Designing a nanobody against an actinomycete cytochrome

The target is a cytochrome from Actinomycetes, possibly a single domain of it, with this sequence: MPTENRWHISVDRDFCIGSGVCMGDRPDRFTLRNGQSQPIDAEIDADDEVLAVADSCPREAIRIVEVSTGNVLAPVD

The binder is a nanobody of 115 residues, numbered sequentially rather than by an antibody scheme, and it starts as: QVQLQESGGGLVQAGGSLRLSCAVSGIDVSDALHYWYRQAPGKQRELVAIIDILNNLAYADSAKGRFTISRDNTKNTVYLQMDNLKPEDTAVYYCNAFHNLRDYWGQGTQVTVSS

Computed backbone of the complex, before any changes:
């Protein structure tokens, strides 16, 4: 049975104090709790817009791992 | 100093079970992302399971339905329960923690599944 390309998303630290970059672009994917950005769903189908949010994070606080490979897609060096 | 130490590996017959432990010191397991990876001889290292800070779980397809990752915050330990083991599960199993933008790895524990 083929498996969709699944990504695991986590936020390591709250960097959104005074920002909102991560939530403003995708409020259907990220929420703010106690000043800390968190993914609404930790495992999603691959979504390039979510990757773009992670790439825009100035503190590299959003980590995305492709479950099928274990490869870290964000943050990137 | 963050240190991870795996235990619980060994030789087991196909169909059997093992529980791997990853004892963590230097950080609380509740503050980190935790992974199990494995590497068989001649193959690339592959993801087995993830447990994140919010207790969300993810599994590679090879592990779904047979393996369970868990965490015990009072013992500061991450576990991998492996059931219905098959010879293709033979590998060195590594625990990993990601904390404050750094990856920490254990030394690995050998799991060997005989027919």
């Amino acid at each position: 049975m083929p498996t969709e390309n699944r990504w695991h998303i986590s936020v390591d630290r709250d960097f959104c104090i005074g920002s909102g970059v991560c939530m403003g672009d995708r409020p259907d994917r990220f929420t703010l709790r106690n000043g800390q950005s968190q993914p609404i769903d930790a495992e999603i189908d691959a979504d390039d817009e979510v990757l773009a949010v992670a790439d825009s994070c100035p503190r590299e606080a959003i980590r995305i791992v492709e479950v099928s490979t274990g490869n870290v897609l964000a943050p990137v060096d | 100093q963050v240190q991870l130490q795996e235990s619980g590996g060994g030789l087991v017959q196909a169909g059997g079970s093992l529980r791997l432990s990853c004892a963590v010191s230097g950080i609380d397991v509740s503050d980190a992302l935790h992974y199990w990876y494995r590497q068989a001889p001649g193959k690339q290292r592959e993801l087995v399971a993830i447990i994140d800070i919010l207790n969300n779980l993810a599994y590679a397809d090879s592990a779904k339905g047979r393996f369970t990752i868990s965490r015990d915050n009072t013992k500061n330990t991450v576990y991998l329960q492996m059931d219905n083991l098959k010879p293709e599960d033979t590998a060195v199993y590594y625990c990993n923690a990601f904390h404050n933008l750094r990856d920490y790895w254990g030394q690995g524990t050998q799991v060997t599944v005989s027919s």

The site combines strand residues of the target, including H8, S10, Q38, E43, R63, V65 and G70, with loop residues such as R13, A42, R59, E60 and V67. The binder meets it with all three CDR loops and with framework residues Y37 and L47. Every structure and every effect on binding described here is a computed prediction, not a measurement. Each mutant is made from the best design so far, called the baseline, and compared with it.

The first mutant carries F98→D in the binder's CDR3, where the phenylalanine ring lies against target R63. The change is predicted to be deleterious. No reliable binding pose emerges, so there are no new contacts to inspect. Aspartate offers a charge opposite to arginine's, but it gives up a broad ring surface, which may matter more here.

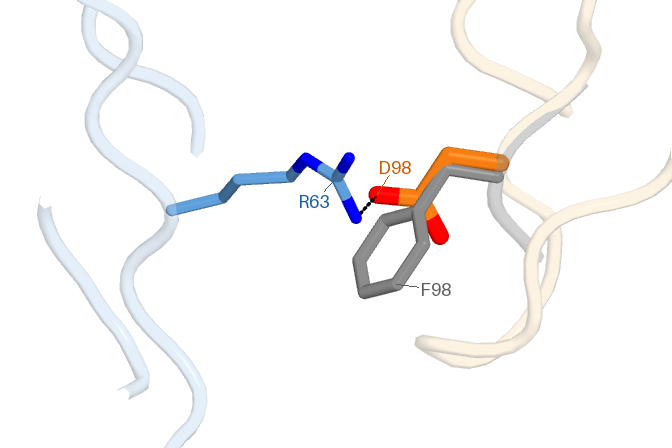
F98→D near target R63, with the old side chain in gray, the new one in orange and target residues in blue. The close-ups each come from a single predicted structure, whose polar contacts are dashed; the text follows the consensus of the predictions, so the two can differ.

In CDR2, I50→N replaces an isoleucine that rests on target H8 and V65. This mutant is predicted to bind far worse, and it cannot be placed on the target with confidence. A polar amide is probably a poor substitute for hydrocarbon between a histidine ring and a valine.

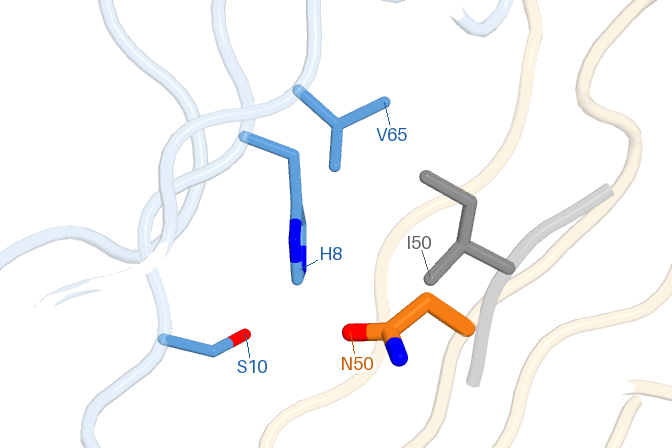
I50→N with target H8, S10 and V65.

Also in CDR2, A58→P alters an alanine that only grazes target H8, E43 and V67. The result is computed to be unfavorable, with no dependable pose. Proline restricts the backbone and removes its amide hydrogen, so it may disturb the binder's local shape.

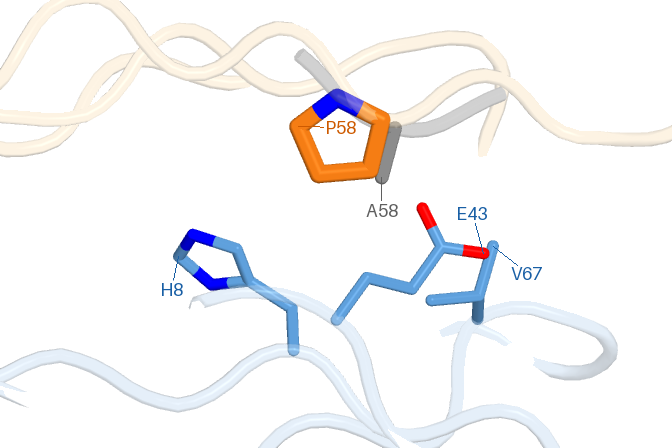
A58→P with target H8, E43 and V67.

The change L33→E puts an acid in CDR1, in place of a leucine that lies against target S10 and R63. It is predicted to be beneficial, and the mutant becomes the baseline. The glutamate forms a hydrogen bond to S10 and a salt bridge with R63. Both neighbors are polar, so a carboxylate plausibly suits them better than leucine does.

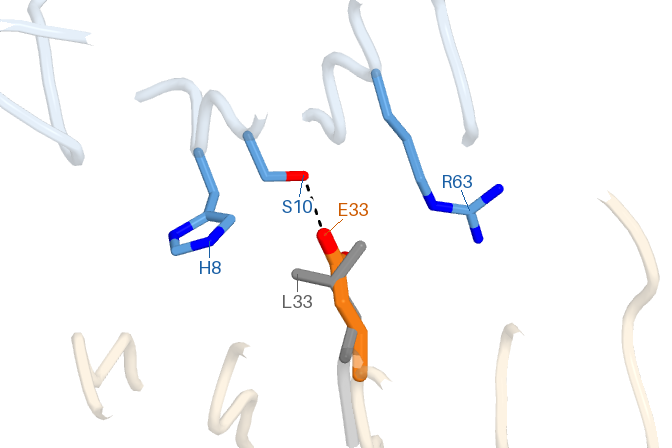
L33→E with target H8, S10 and R63.

Next, F98→Y adds a hydroxyl to the CDR3 ring that sits on target R63. The mutant is predicted to bind better, so Y98 joins E33 in the baseline. Tyrosine rests on R63 as phenylalanine does, and aromatic rings are common partners for arginine's flat, charged end. No new hydrogen bond appears, and the contacts leave the gain unexplained.

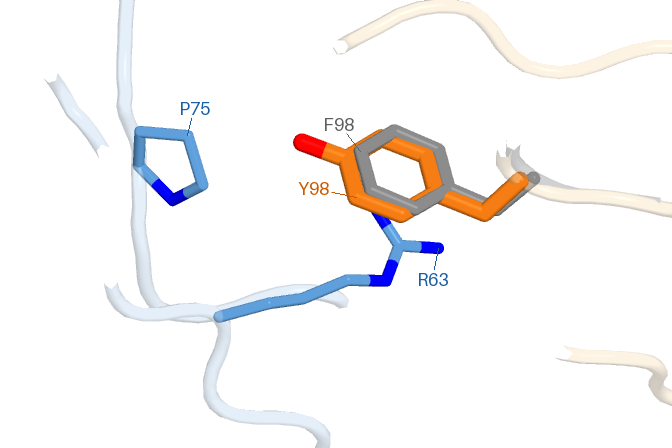
F98→Y with target R63 and P75.

With V29→A, the mutant shortens a CDR1 side chain that has no lasting contact with the target. The effect is predicted to be neutral, and the baseline keeps valine. Alanine makes no stable contact either, as fits a position outside the interface.

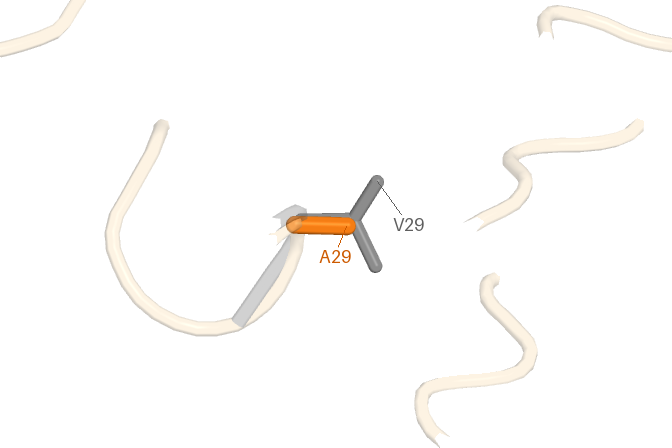
V29→A, with no target residue close enough to be drawn.

In CDR3, L101→W enlarges a leucine that just brushes target R59 and E60. The change is predicted to be tolerated but brings no advantage, so it is not kept. Tryptophan reaches target F15 and forms a hydrogen bond to the backbone of E60. There seems to be room for a large ring, although the added contacts yield no net gain.

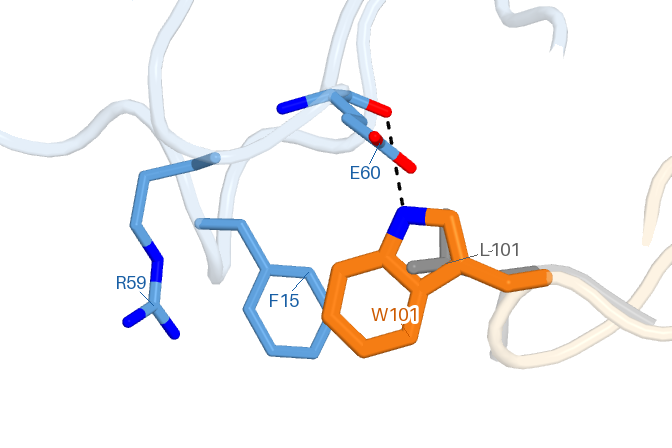
L101→W with target F15, R59 and E60.

The change E33→P removes the CDR1 glutamate that bonds with target S10 and R63. Its predicted effect is neutral, and E33 stays. Proline makes only glancing contact with S10, while binder Y98 gains contact with target P75 and binder L101 with target E60. These additions may offset the loss. The glutamate's polar bonds therefore look useful but replaceable.

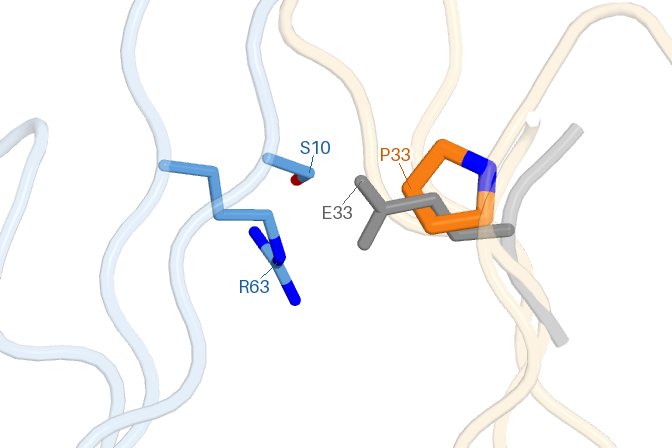
E33→P with target S10 and R63.

Another CDR3 mutant, D103→F, exchanges an aspartate that forms a salt bridge with target R63 for an aromatic ring. It is predicted to be severely damaging. Phenylalanine lies against R63 and target V72, but it cannot balance the arginine's charge. The likely lesson is that R63 needs an ionic partner from this direction.

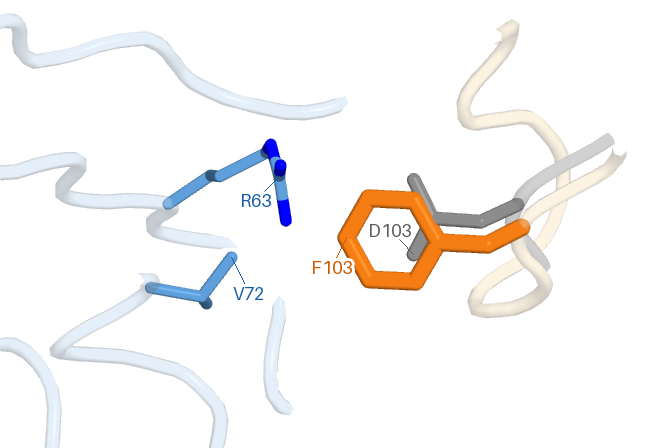
D103→F with target R63 and V72.

Back in CDR2, A58→K puts a long, positive side chain where alanine lightly touches target H8, E43 and V67. This is computed to be highly unfavorable, and no trustworthy pose is found. Although E43 offers an opposite charge, lysine may be too long for the space or too costly to bury beside V67.

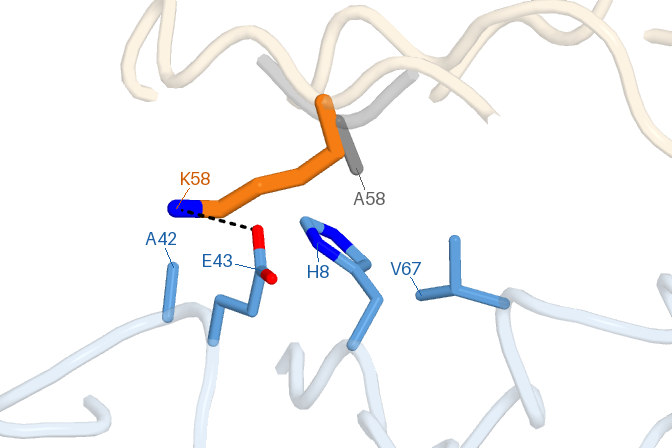
A58→K with target H8, A42, E43 and V67.

The mutant L101→F places a benzene ring in CDR3, where leucine makes faint contact with target R59 and E60. It is predicted to bind about as well as the baseline, which stands. Phenylalanine settles against target F15, and binder I53 picks up contact with target R13. As with tryptophan, reaching F15 appears to earn little.

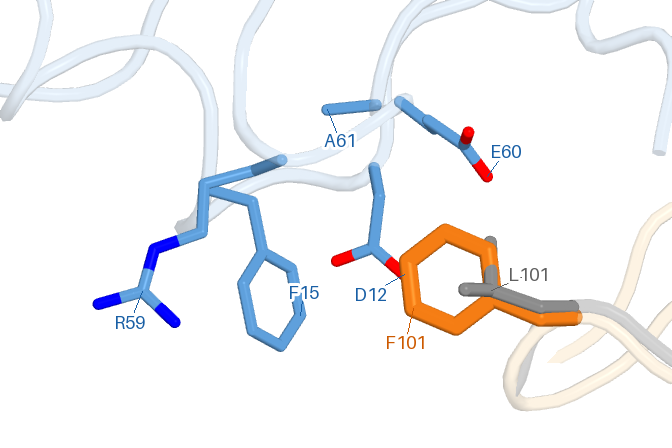
L101→F with target D12, F15, R59, E60 and A61.

With Y98→D, aspartate replaces the CDR3 tyrosine lying on target R63, this time with E33 present. The prediction is that it binds far worse. Aspartate does touch R63 and forms a salt bridge with it, and binder L101 gains contact with target E60, but binder D31 loses a salt bridge to target R13. With binder E33 and D103 already at R63, another acid may crowd like charges together while sacrificing the ring. A new salt bridge need not improve a design.

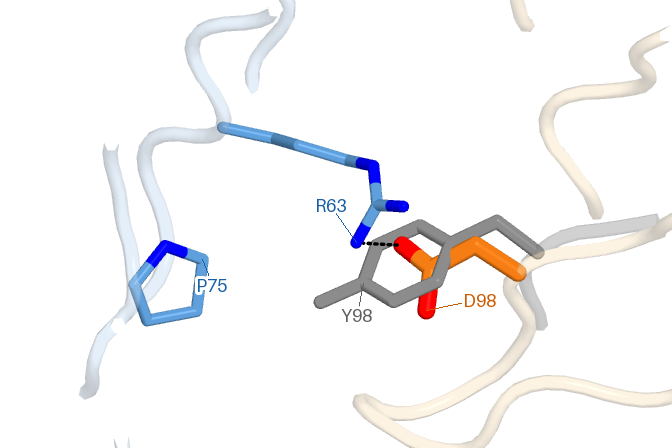
Y98→D with target R63 and P75.

In CDR1, Y35→A removes a tyrosine that hydrogen bonds to target R63 and leans on V65. The change is predicted to be neutral and is not carried forward. Alanine has no lasting contact, and the binder also loses the links from D31 to target R13 and from L47 to target G70, while A58 closes on target H8. The binder may shift to compensate, but the contacts do not show why so much loss costs so little.

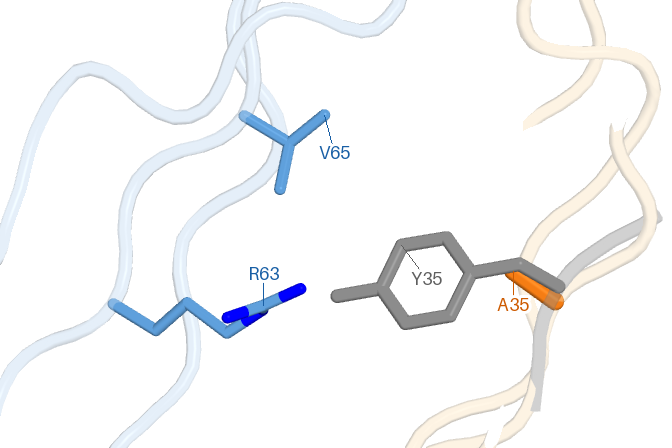
Y35→A with target R63 and V65.

The change Y98→I swaps the CDR3 ring on target R63 for a branched hydrocarbon. It is predicted to be deleterious. Isoleucine still touches R63, but the salt bridge from binder D103 to that arginine disappears. Hydrophobicity alone seems insufficient, and a flat ring may help hold R63 where D103 can reach it.

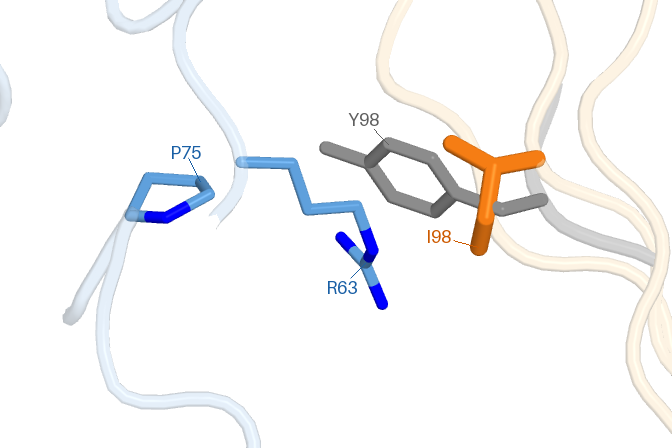
Y98→I with target R63 and P75.

The mutant I50→Q brings a longer amide than asparagine to the CDR2 position that contacts target H8 and V65. A strongly damaging effect is predicted. Glutamine keeps H8 but loses V65, and binder D52 no longer presses against H8, although binder A58 now does. Two amides of different lengths both fare badly, which suggests that the position needs nonpolar character.

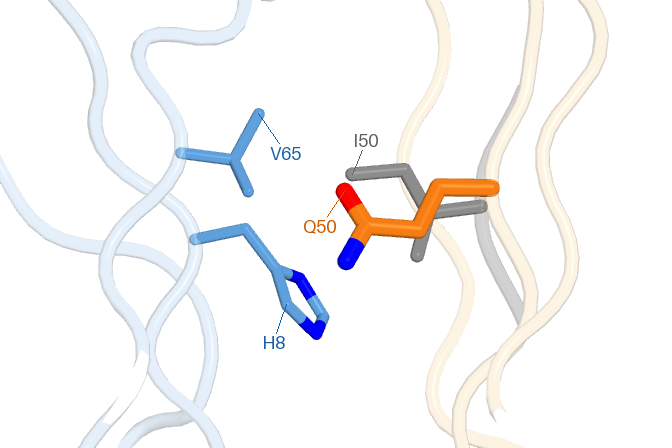
I50→Q with target H8 and V65.

With Y35→F, CDR1 keeps the ring that rests on target V65 and gives up the hydroxyl that bonds to R63. This is computed to be very unfavorable. Phenylalanine retains only the V65 contact. The missing hydrogen bond cannot be the whole explanation, because alanine lacks it too and is predicted to be tolerated. Perhaps the bare ring shields R63 from water without offering a polar partner, whereas alanine leaves room for water or rearrangement.

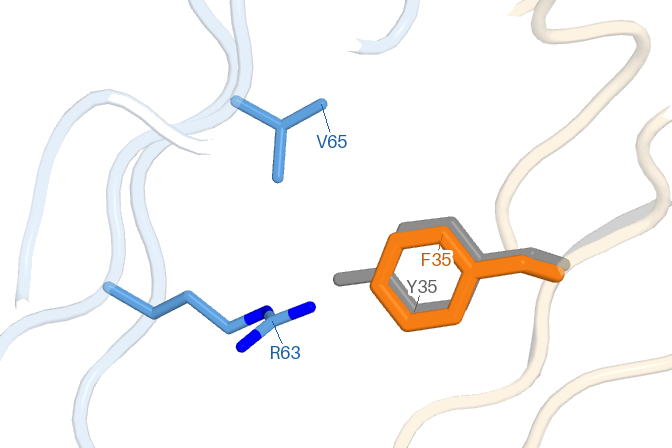
Y35→F with target R63 and V65.

The next mutant combines E33→T in CDR1 with D103→H in CDR3. Both original acids form salt bridges with target R63, and E33 also bonds to target S10. The pair is predicted to be severely deleterious, and no reliable pose results. Stripping both charge partners from R63 is a plausible cause. The earlier mutants make position 103 the stronger suspect, but neither of these changes is tested alone.

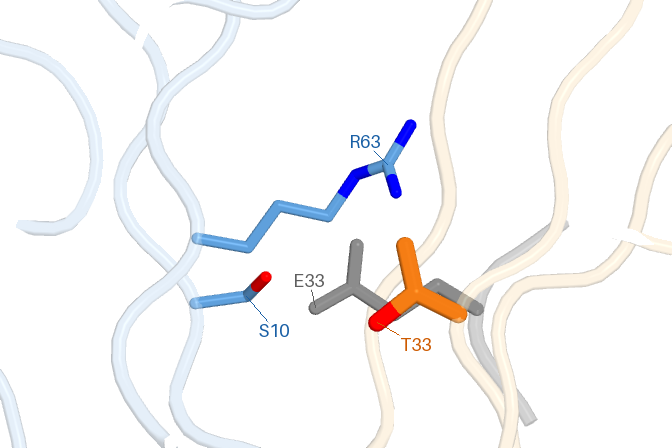
E33→T with target S10 and R63.

Another pair joins A58→V in CDR2 with L101→R in CDR3. The alanine skims target H8, E43 and V67, and the leucine skims target R59 and E60. Together the changes are predicted to be advantageous, and the mutant becomes the baseline. Valine sits firmly against all three of its neighbors, and arginine lies along E60 and forms a salt bridge with it. Binder L47 loses contact with target G70, and binder I50 with target V65. Valine may fill a small gap without lysine's length or proline's backbone constraint, and arginine may supply a charge match that the aromatics lack. The credit cannot be divided between them.

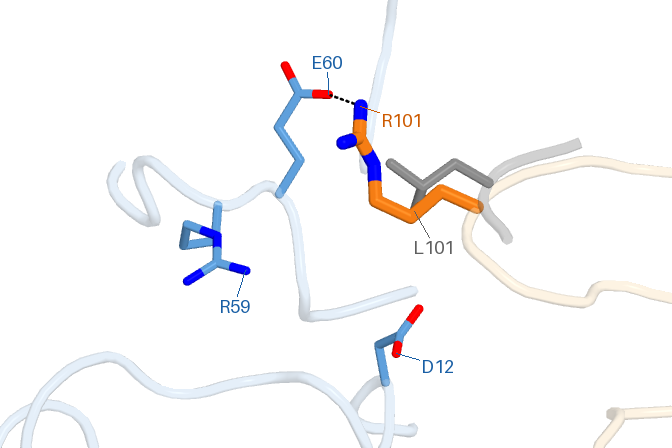
L101→R with target D12, R59 and E60.

The best design overall carries L33→E, A58→V, F98→Y and L101→R. It is predicted to bind far better than the starting design, with moderate confidence in its modelled interface. Its sequence is: QVQLQESGGGLVQAGGSLRLSCAVSGIDVSDAEHYWYRQAPGKQRELVAIIDILNNLVYADSAKGRFTISRDNTKNTVYLQMDNLKPEDTAVYYCNAYHNRRDYWGQGTQVTVSS

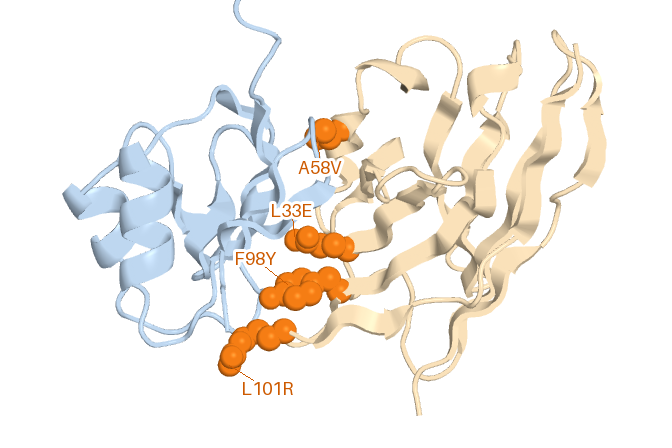
The final complex, with the target in pale blue, the binder in pale orange and the side chains that differ from the start as orange spheres.

For this target, the predictions favor a varied set of partners around its R63: an acid at binder position 103, an aromatic ring at 98, preferably tyrosine, and tyrosine over phenylalanine at 35. Glutamate is preferred to leucine at 33, though proline does about as well. In the final model E33 keeps its hydrogen bond to target S10 but no longer shows the salt bridge to R63.

Beside target H8, the predictions favor compact nonpolar side chains, with isoleucine at binder position 50 and valine at 58. At target E60 they favor arginine from position 101, although this arginine and V58 are supported only as a pair. Other contacts in the final model are untested by mutation: binder D31 with target R13, Y37 with G70, L47 with V67, D52 with H8, L54 with Q38 and N56 with A42.

The predictions argue against amides at binder position 50, proline or lysine at 58, aspartate or isoleucine at 98, phenylalanine at 35 and loss of the acid at 103. They show no benefit from aromatic bulk at 101 or from trimming position 29.